Nanobody recognition of a CENP-V/GFA domain

The target is a CENP-V/GFA domain-containing protein from Alphaproteobacteria, and the sequence shown may be just one domain of it.

Target: MGEGDSSRLKGRCLCGAVAFAIGGPRATPVACHCTMCRRQSGHYWVSTNVAEADLSIEGSDRLVWYRSSDIAERGFCGTCGSALFWRRPGSGRVAVAMGSLETPTGLTIGRHIFIAEKGDYYAIEDGAELYAGDD

Starting nanobody: QVQLVESGGGLVQAGGSLRLSCAASGFTSSRIHTHWYRQAPGKEREWVAAITSRSGLTHYADSVKGRFTISRDNAKNTVYLQMNSLKPEDTAVYYCNVEQPGYGHYSEFYWGQGTQVTVSS

Predicted structure:
């Protein structure tokens, strides 16, 4: 792949021990306000979604996967704690933290989910679609 | 079953216009998001534009802003890409892509077969 491939976005955890790149098509970002996302990341957590084949990871030995429910694993850096990934095991898809990607990303939040569990300390004013639960 | 049918591609002179269509059926959720991607020979597929199914919010790649317009006809379950002021660098196979959000951060992606757009100088 040649220099300047603009289809790839790079990202990393805070300490740099886990670095990654995404290619290919990516979902319109979703902001999840559920209690699990807020507890893990320290606020609502925003992700895009890509095929697992389009995610490349360096430092995967530092990446820890926590099974947070029957259907979800959450990937984070075992050194610095950055919440990087969310996936349904076996699906072939992975969600990637928008906050860990280098800017500009070219992506904008399209929807907010689980706003019934939203924290009281902030407002949502970006004009994106709002859902009390998952939809 | 999910089906995406693109149409409207063809040969056009620089400065001309084309309208691409993506007819979608078989989806189980009303909150699908439709994207157009394009792929020129020897290049990676690049994102062009998106429209959300519920609010109709639109987004565009910088390279097409002001020239392309994405729109939706809900009665026909069809998304359009109106391409104006076409340039030779717009030559590509254009793909319709539908993302169907699932639980939480999960999404599924579906693809059409593509339609060729060729812009001659």
């Amino acid at each position: 792949m040649g220099e300047g491939d603009s289809s790839r976005l790079k990202g990393r955890c805070l300490c740099g021990a886990v670095a990654f790149a995404i290619g290919g098509p990516r979902a319109t970002p979703v902001a999840c306000h559920c209690t699990m996302c807020r507890r893990q990341s320290g606020h609502y957590w925003v992700s895009t979604n890509v095929a697992e084949a389009d995610l490349s990871i360096e430092g995967s030995d530092r990446l820890v996967w926590y099974r947070s429910s029957d259907i979800a694993e959450r990937g984070f850096c075992g050194t610095c704690g950055s919440a990087l990934f969310w996936r349904r095991p076996g699906s072939g898809r992975v969600a990637v933290a928008m906050g860990s990607l280098e800017t500009p990303t070219g992506l904008t939040i399209g929807r907010h989910i689980f706003i019934a569990e939203k924290g009281d300390y902030y407002a949502i004013e970006d004009g994106a679609e709002l859902y009390a639960g998952d939809d | 079953q999910v089906q995406l049918v693109e149409s409207g591609g063809g040969l056009v002179q620089a400065g001309g216009s084309l309208r691409l269509s993506c007819a979608a059926s078989g989806f189980t959720s009303s909150r699908i998001h439709t994207h157009w991607y394009r792929q020129a020979p020897g290049k990676e597929r690049e994102w062009v534009a998106a429209i959300t199914s519920r609010s109709g919010l639109t987004h565009y790649a910088d390279s097409v802003k002001g020239r392309f317009t994405i729109s939706r006809d809900n009665a026909k379950n069809t998304v359009y890409l109106q391409m104006n002021s076409l340039k030779p660098e717009d030559t590509a196979v254009y793909y319709c892509n539908v993302e169907q959000p699932g639980y939480g951060h999960y999404s599924e992606f579906y693809w059409g077969q593509g339609t060729q757009v060729t812009v001659s100088s």

Numbering is sequential along each chain. The site spans the target's Pro25–Thr28 loop, a patch including Cys32, Trp45 and Trp86, a basic region at Arg88 and Arg93, and an acidic tail carrying Glu129, Asp134 and Asp135. The nanobody meets it chiefly through CDR3. All structures and binding outcomes here are computed, not measured. Mutated residues always belong to the binder, and the residues they touch to the target.

1. F109K replaces a CDR3 phenylalanine lying against Pro25, Arg26, Ala27 and Arg93. The prediction is a large regression from the starting design, which is kept. The variant has no reliable modelled pose. Lysine probably fails because it trades a nonpolar ring for a positive charge between target arginines.

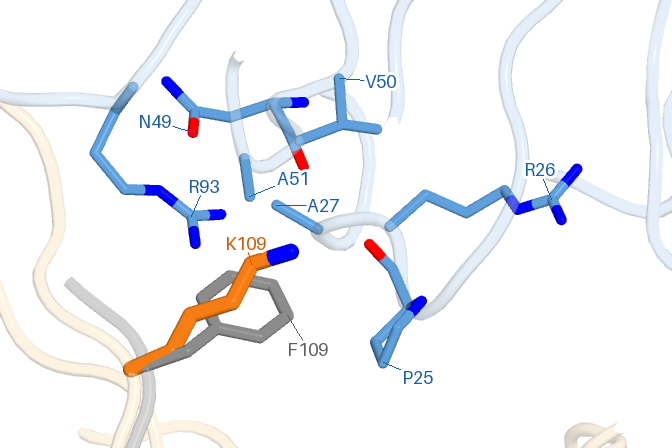
F109K (old side chain gray, new orange) near the target's Pro25, Arg26, Ala27 and Arg93 (blue). Dashes in these pictures mark polar contacts in a single prediction; the description keeps to bonds found in a majority of the models.

2. R54K/G104N/S107K/F109Y alters Arg54 of CDR2, which touches Glu129 and Tyr131, along with Phe109, Gly104 (backbone hydrogen bond to Asp134) and Ser107 (contact with Asn49, backbone bond to Arg93). With these mutations, the binder is predicted to bind far more loosely, and they are dropped. No dependable pose emerges. Lysine near the target's Arg93 is a suspect, but no mutation is isolated.

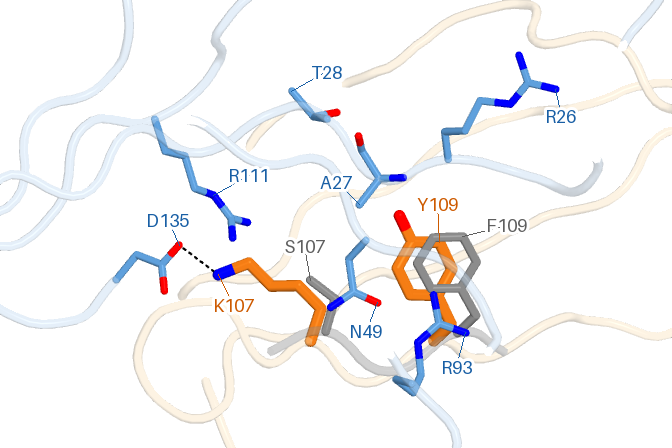
F109Y and S107K with the target's Ala27, Asn49 and Arg93.

3. R54P/F109M changes the arginine on Glu129 and Tyr131 and the phenylalanine on the Pro25 loop. The pair is predicted to be roughly binding-neutral, so the starting design stays. Pro54 retains only Glu129, while Met109 keeps all the ring's partners. A flexible nonpolar chain can apparently substitute for the aromatic one.

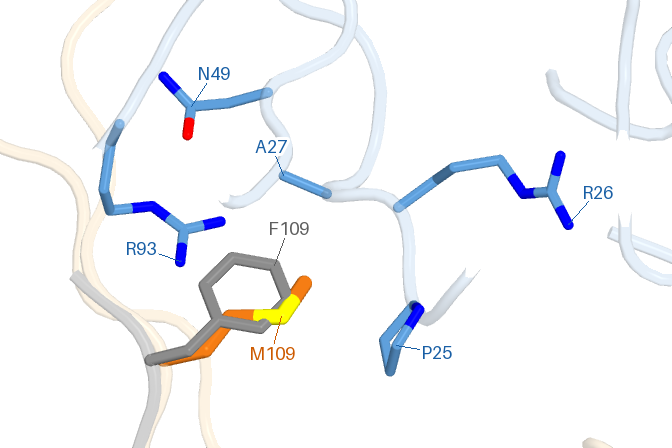
F109M with the target's Pro25, Arg26, Ala27 and Arg93.

4. S107I replaces the serine that touches Asn49 and bonds through its backbone to Arg93. The model shows an improvement, making this the best design so far. Ile107 preserves those contacts and also reaches Ala27, probably covering nonpolar surface that serine leaves open. Contact with Glu129 also shifts, with the binder's Thr52 settling against it as Arg54 lifts away.

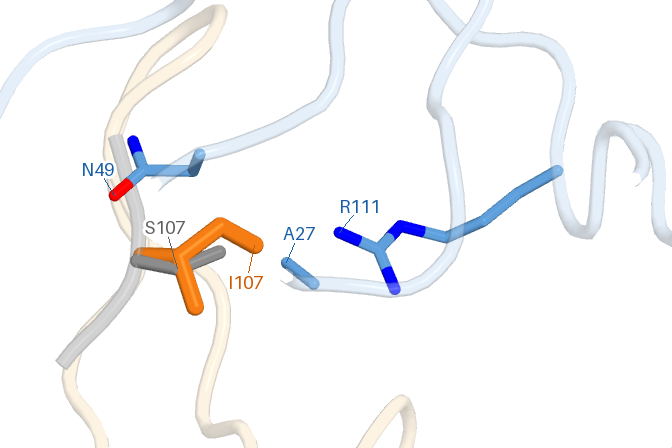
S107I with the target's Ala27, Asn49 and Arg111.

5. Y106K removes a CDR3 tyrosine resting against Trp86, Ser91 and Arg93. The binder is now expected to hold the target much more loosely, and tyrosine stays. The complex cannot be modelled with confidence. A likely cause is the new positive charge near the target's Arg88 and Arg93.

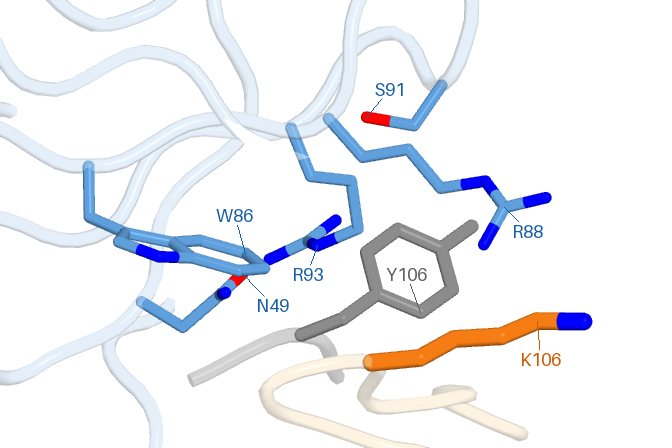
Y106K with the target's Trp86, Arg88, Ser91 and Arg93.

6. I107D exchanges the isoleucine on Ala27 and Asn49 for an acid. It is a large predicted loss for binding and is discarded. No pose is trustworthy. Since uncharged serine is tolerated here, the problem is probably the cost of burying a carboxylate against Ala27, even with arginines nearby.

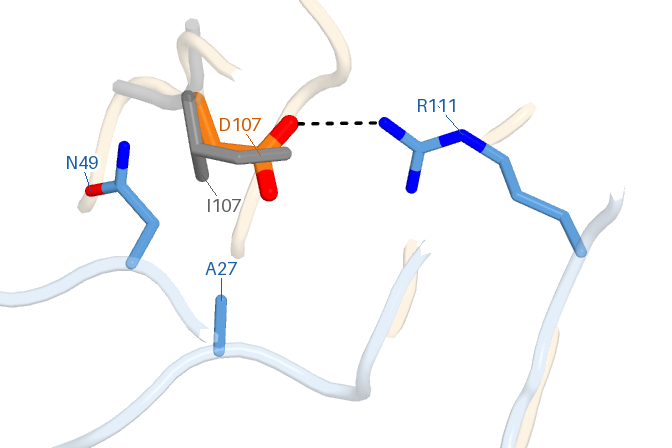
I107D with the target's Ala27, Asn49 and Arg111.

7. Y103F/I107Y takes the hydroxyl from Tyr103, which touches Ile71 and Phe114, and enlarges the residue on Ala27 and Asn49. The computed result is a severe regression from the best design so far. The binder's placement becomes uncertain. Tyrosine may be too bulky at 107, though the missing hydroxyl could also matter.

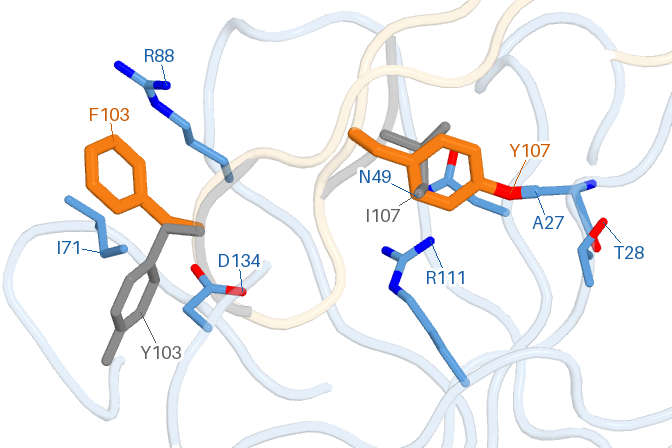
I107Y and Y103F with the target's Ala27, Asn49 and Ile71.

8. S55Y/L57I/G104P/I107M changes Ser55, hydrogen-bonded to Glu129, and Leu57, which grazes Gly127, together with Gly104 at Asp134 and Ile107 on Ala27 and Asn49. Predicted binding becomes far looser, and the set is rejected. Met107 keeps isoleucine's contacts and Ile57 stays peripheral. Tyr55 touches Ala128 and Glu129 but loses the side-chain hydrogen bond, while Pro104 meets Trp86 and loses the bond to Asp134, as expected of a residue without an amide hydrogen. Either lost bond could contribute.

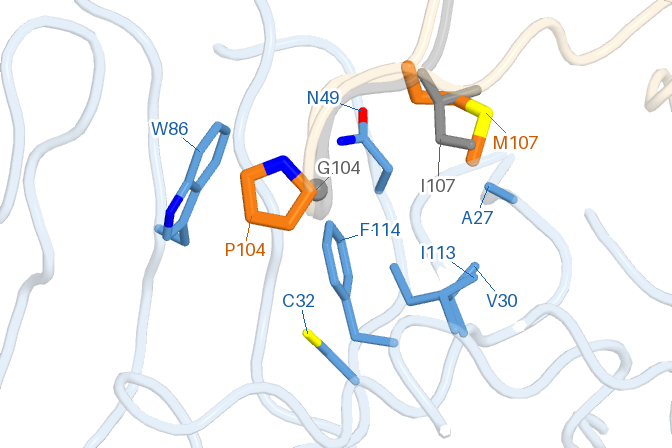
I107M and G104P with the target's Ala27, Asn49 and Trp86.

9. H35N/G104R/Y106D/F109M alters His35 of CDR1, which only brushes Thr28, plus Gly104 at Asp134, Tyr106 on Trp86, Ser91 and Arg93, and Phe109 on the Pro25 loop. The combination is a predicted gain for binding, and all four mutations are carried forward. Arg104 keeps the backbone bond and lies against Trp86 and Phe114. Asp106 touches Trp86 and forms a salt bridge with Arg88. Met109 holds Pro25, Ala27 and Arg93, and Asn35 makes no lasting contact. Added packing and charge pairing are plausible causes, though neither is tested alone.

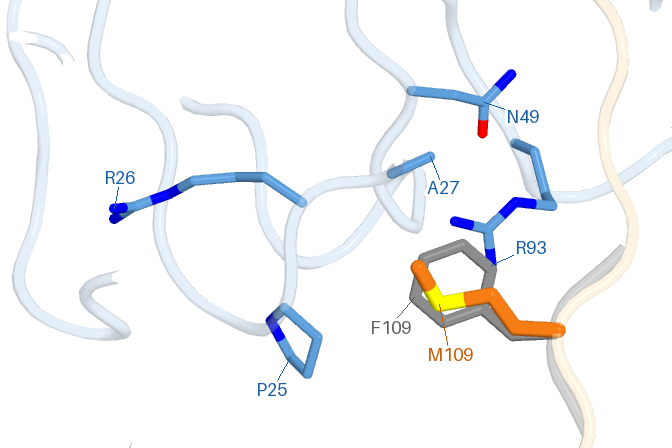
F109M with the target's Pro25, Ala27 and Arg93.

10. I107S returns serine to the position on Ala27 and Asn49. The prediction is a regression, so isoleucine stays. Ser107 retains Asn49 and the backbone bond to Arg93 but no longer reaches Ala27. This mirrors variant 4 in a different background, supporting the value of that nonpolar contact.

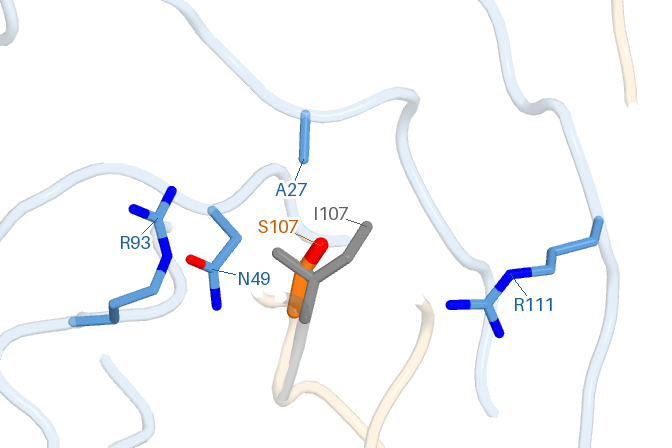
I107S with the target's Ala27, Asn49 and Arg93.

11. D106Y/M109T replaces the aspartate paired with Arg88 and the methionine on Pro25, Ala27 and Arg93. With both in place, the binder is modelled to bind much more loosely, and neither is kept. Tyr106 regains its earlier contacts at the cost of the salt bridge. Thr109 only hydrogen-bonds to Arg93, and the binder's Ile107 slips off Ala27. Because tyrosine served at 106 before, uncovering the Pro25 loop may be the greater harm.

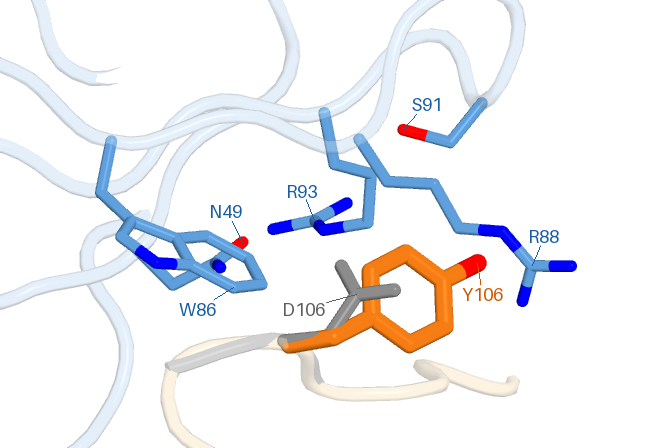
D106Y with the target's Trp86, Arg88, Ser91 and Arg93.

12. R104H/D106Y/I107D/M109T repeats that pair and also replaces Arg104, on Trp86 and Phe114, and Ile107, on Ala27 and Asn49. The set is a heavy predicted loss and is abandoned. It yields no credible pose. I107D and D106Y/M109T have each done badly already, so little can be inferred about histidine at 104.

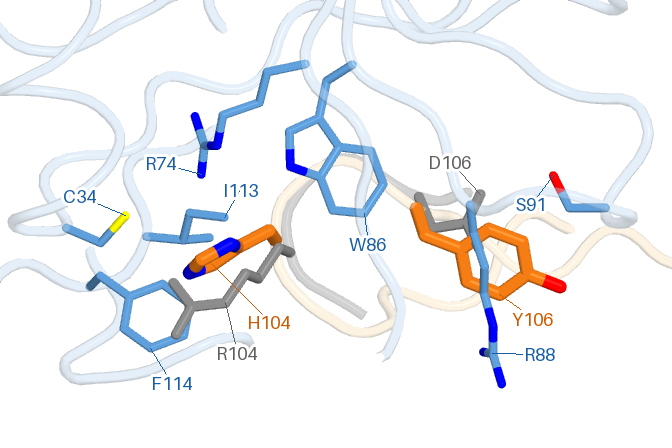
R104H and D106Y with the target's Trp86, Arg88 and Phe114.

13. H33Y/T52S changes His33 of CDR1 and Thr52 of CDR2, which touch and hydrogen-bond to Thr28 and Glu129 respectively. The calculation gives an improvement, and this becomes the best design so far. Tyr33 rests on Thr28 without the hydrogen bond, Ser52 keeps only its bond to Glu129, and the binder's Ile107 now also leans on Arg93. These contacts do not clearly explain the gain or assign it to either mutation.

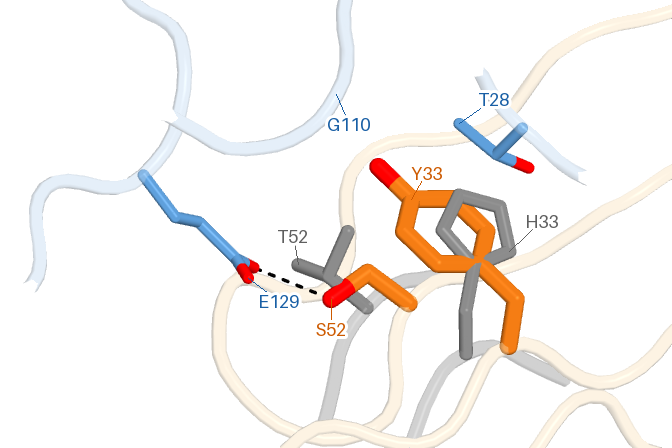
H33Y and T52S with the target's Thr28, Gly110 and Glu129.

14. R31V/R54L/R104S/H105I replaces Arg31, which contacts Tyr131, Asp134 and Asp135, Arg54 on Glu129 and Tyr131, and Arg104 on Trp86 and Phe114. It also removes His105, which nestles among Cys32, Cys37, Trp45, Trp86 and Ala95 and hydrogen-bonds to Ser47 and Asn49. The binder is predicted to bind far less tightly, so the mutations are dropped. Val31 loses steady contact, Leu54 the hydrogen bond to Tyr131, and Ser104 the contact with Phe114. Ile105 touches only Cys32, Trp45 and Trp86, without hydrogen bonds. The poorly matched pocket probably matters, but so may the other losses.

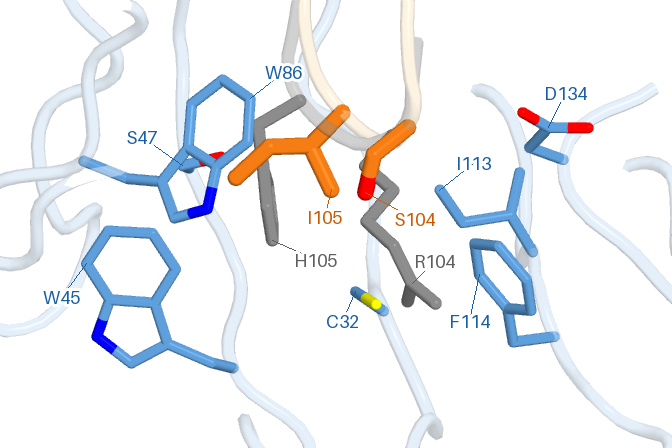
H105I and R104S with the target's Cys32, Trp45, Ser47 and Trp86.

15. R31K/Y33F/G102A/M109S alters Arg31 at the acidic tail, Tyr33 on Thr28, Gly102 at the fringe of Asp134, and Met109 on the Pro25 loop and Arg93. This is a large computed loss for binding and is not retained. Lys31 forms a salt bridge with Asp135, and Phe33 and Ala102 keep their predecessors' contacts. Ser109, however, merely grazes Arg93, and the binder's Ile107 loses its backbone bond there. As in variant 11, a short polar residue at 109 is the leading suspect.

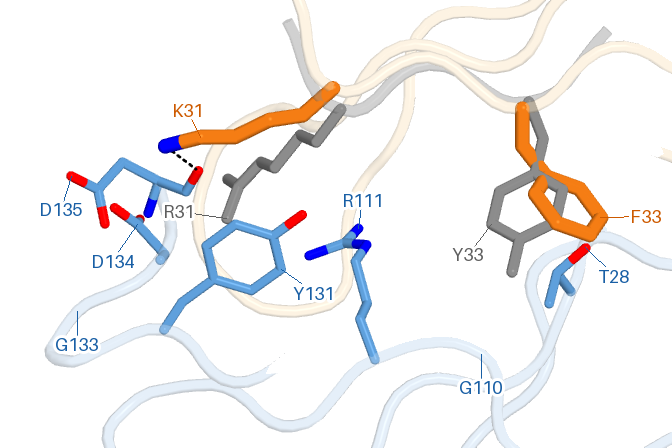
R31K and Y33F with the target's Thr28, Tyr131 and Asp135.

16. S52Y replaces the serine hydrogen-bonded to Glu129. The prediction is a regression from the best design so far, and serine stays. Tyr52 lies against Thr28 and Gly110 instead, and the binder's Ile107 again loses its bond to Arg93. The ring seems too large to place its hydroxyl where serine or threonine does.

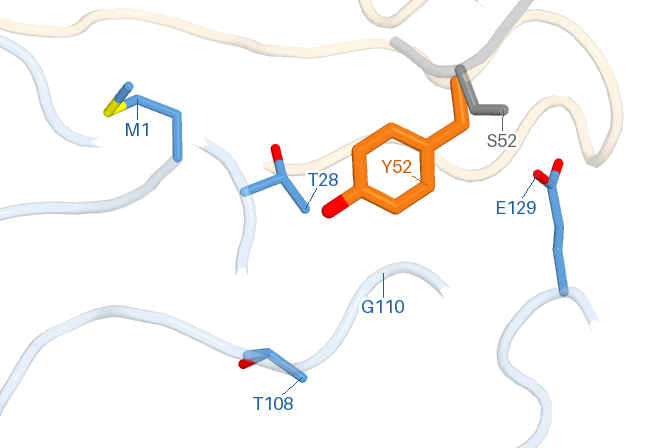
S52Y with the target's Thr28, Gly110 and Glu129.

The best design overall is variant 13, which carries H33Y/H35N/T52S/G104R/Y106D/S107I/F109M. It has a confidently modelled interface and is predicted to bind far better than the start.

Final nanobody: QVQLVESGGGLVQAGGSLRLSCAASGFTSSRIYTNWYRQAPGKEREWVAAISSRSGLTHYADSVKGRFTISRDNAKNTVYLQMNSLKPEDTAVYYCNVEQPGYRHDIEMYWGQGTQVTVSS

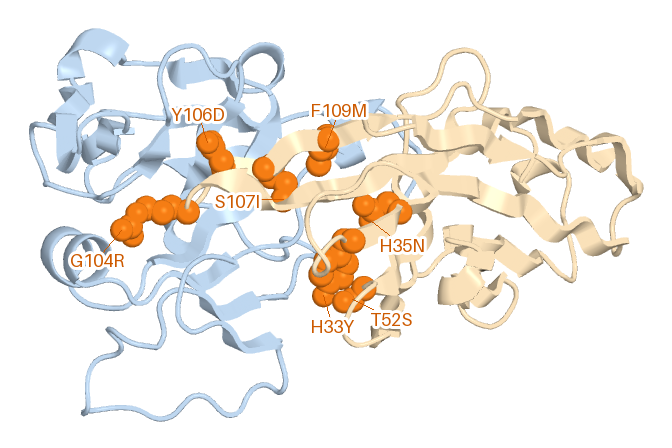
The final complex, with the target pale blue, the binder pale orange and side chains that differ from the start as orange spheres.

The predictions favor a CDR3 that combines nonpolar cover with well-placed polar bonds. Binder position 109 suits methionine or phenylalanine over the target's Pro25 loop, and 107 suits isoleucine against Ala27. His105 fills the pocket by the target's Trp45 and Trp86, flanked in the best design by Arg104 against Phe114 and Asp106 paired with Arg88, although these three are never tested singly. Outside CDR3, the models favor a small hydroxyl side chain at 52, and probably 55, for the target's Glu129, and the best design has tyrosine at 33 on Thr28 and arginine at 31 by the acidic tail. They disfavor lysine at 106 or 109, near the target's arginines, as well as aspartate at 107 and tyrosine at 52. On evidence from combined mutations only, short polar residues at 109, tyrosine at 107 and proline at 104 are also best avoided.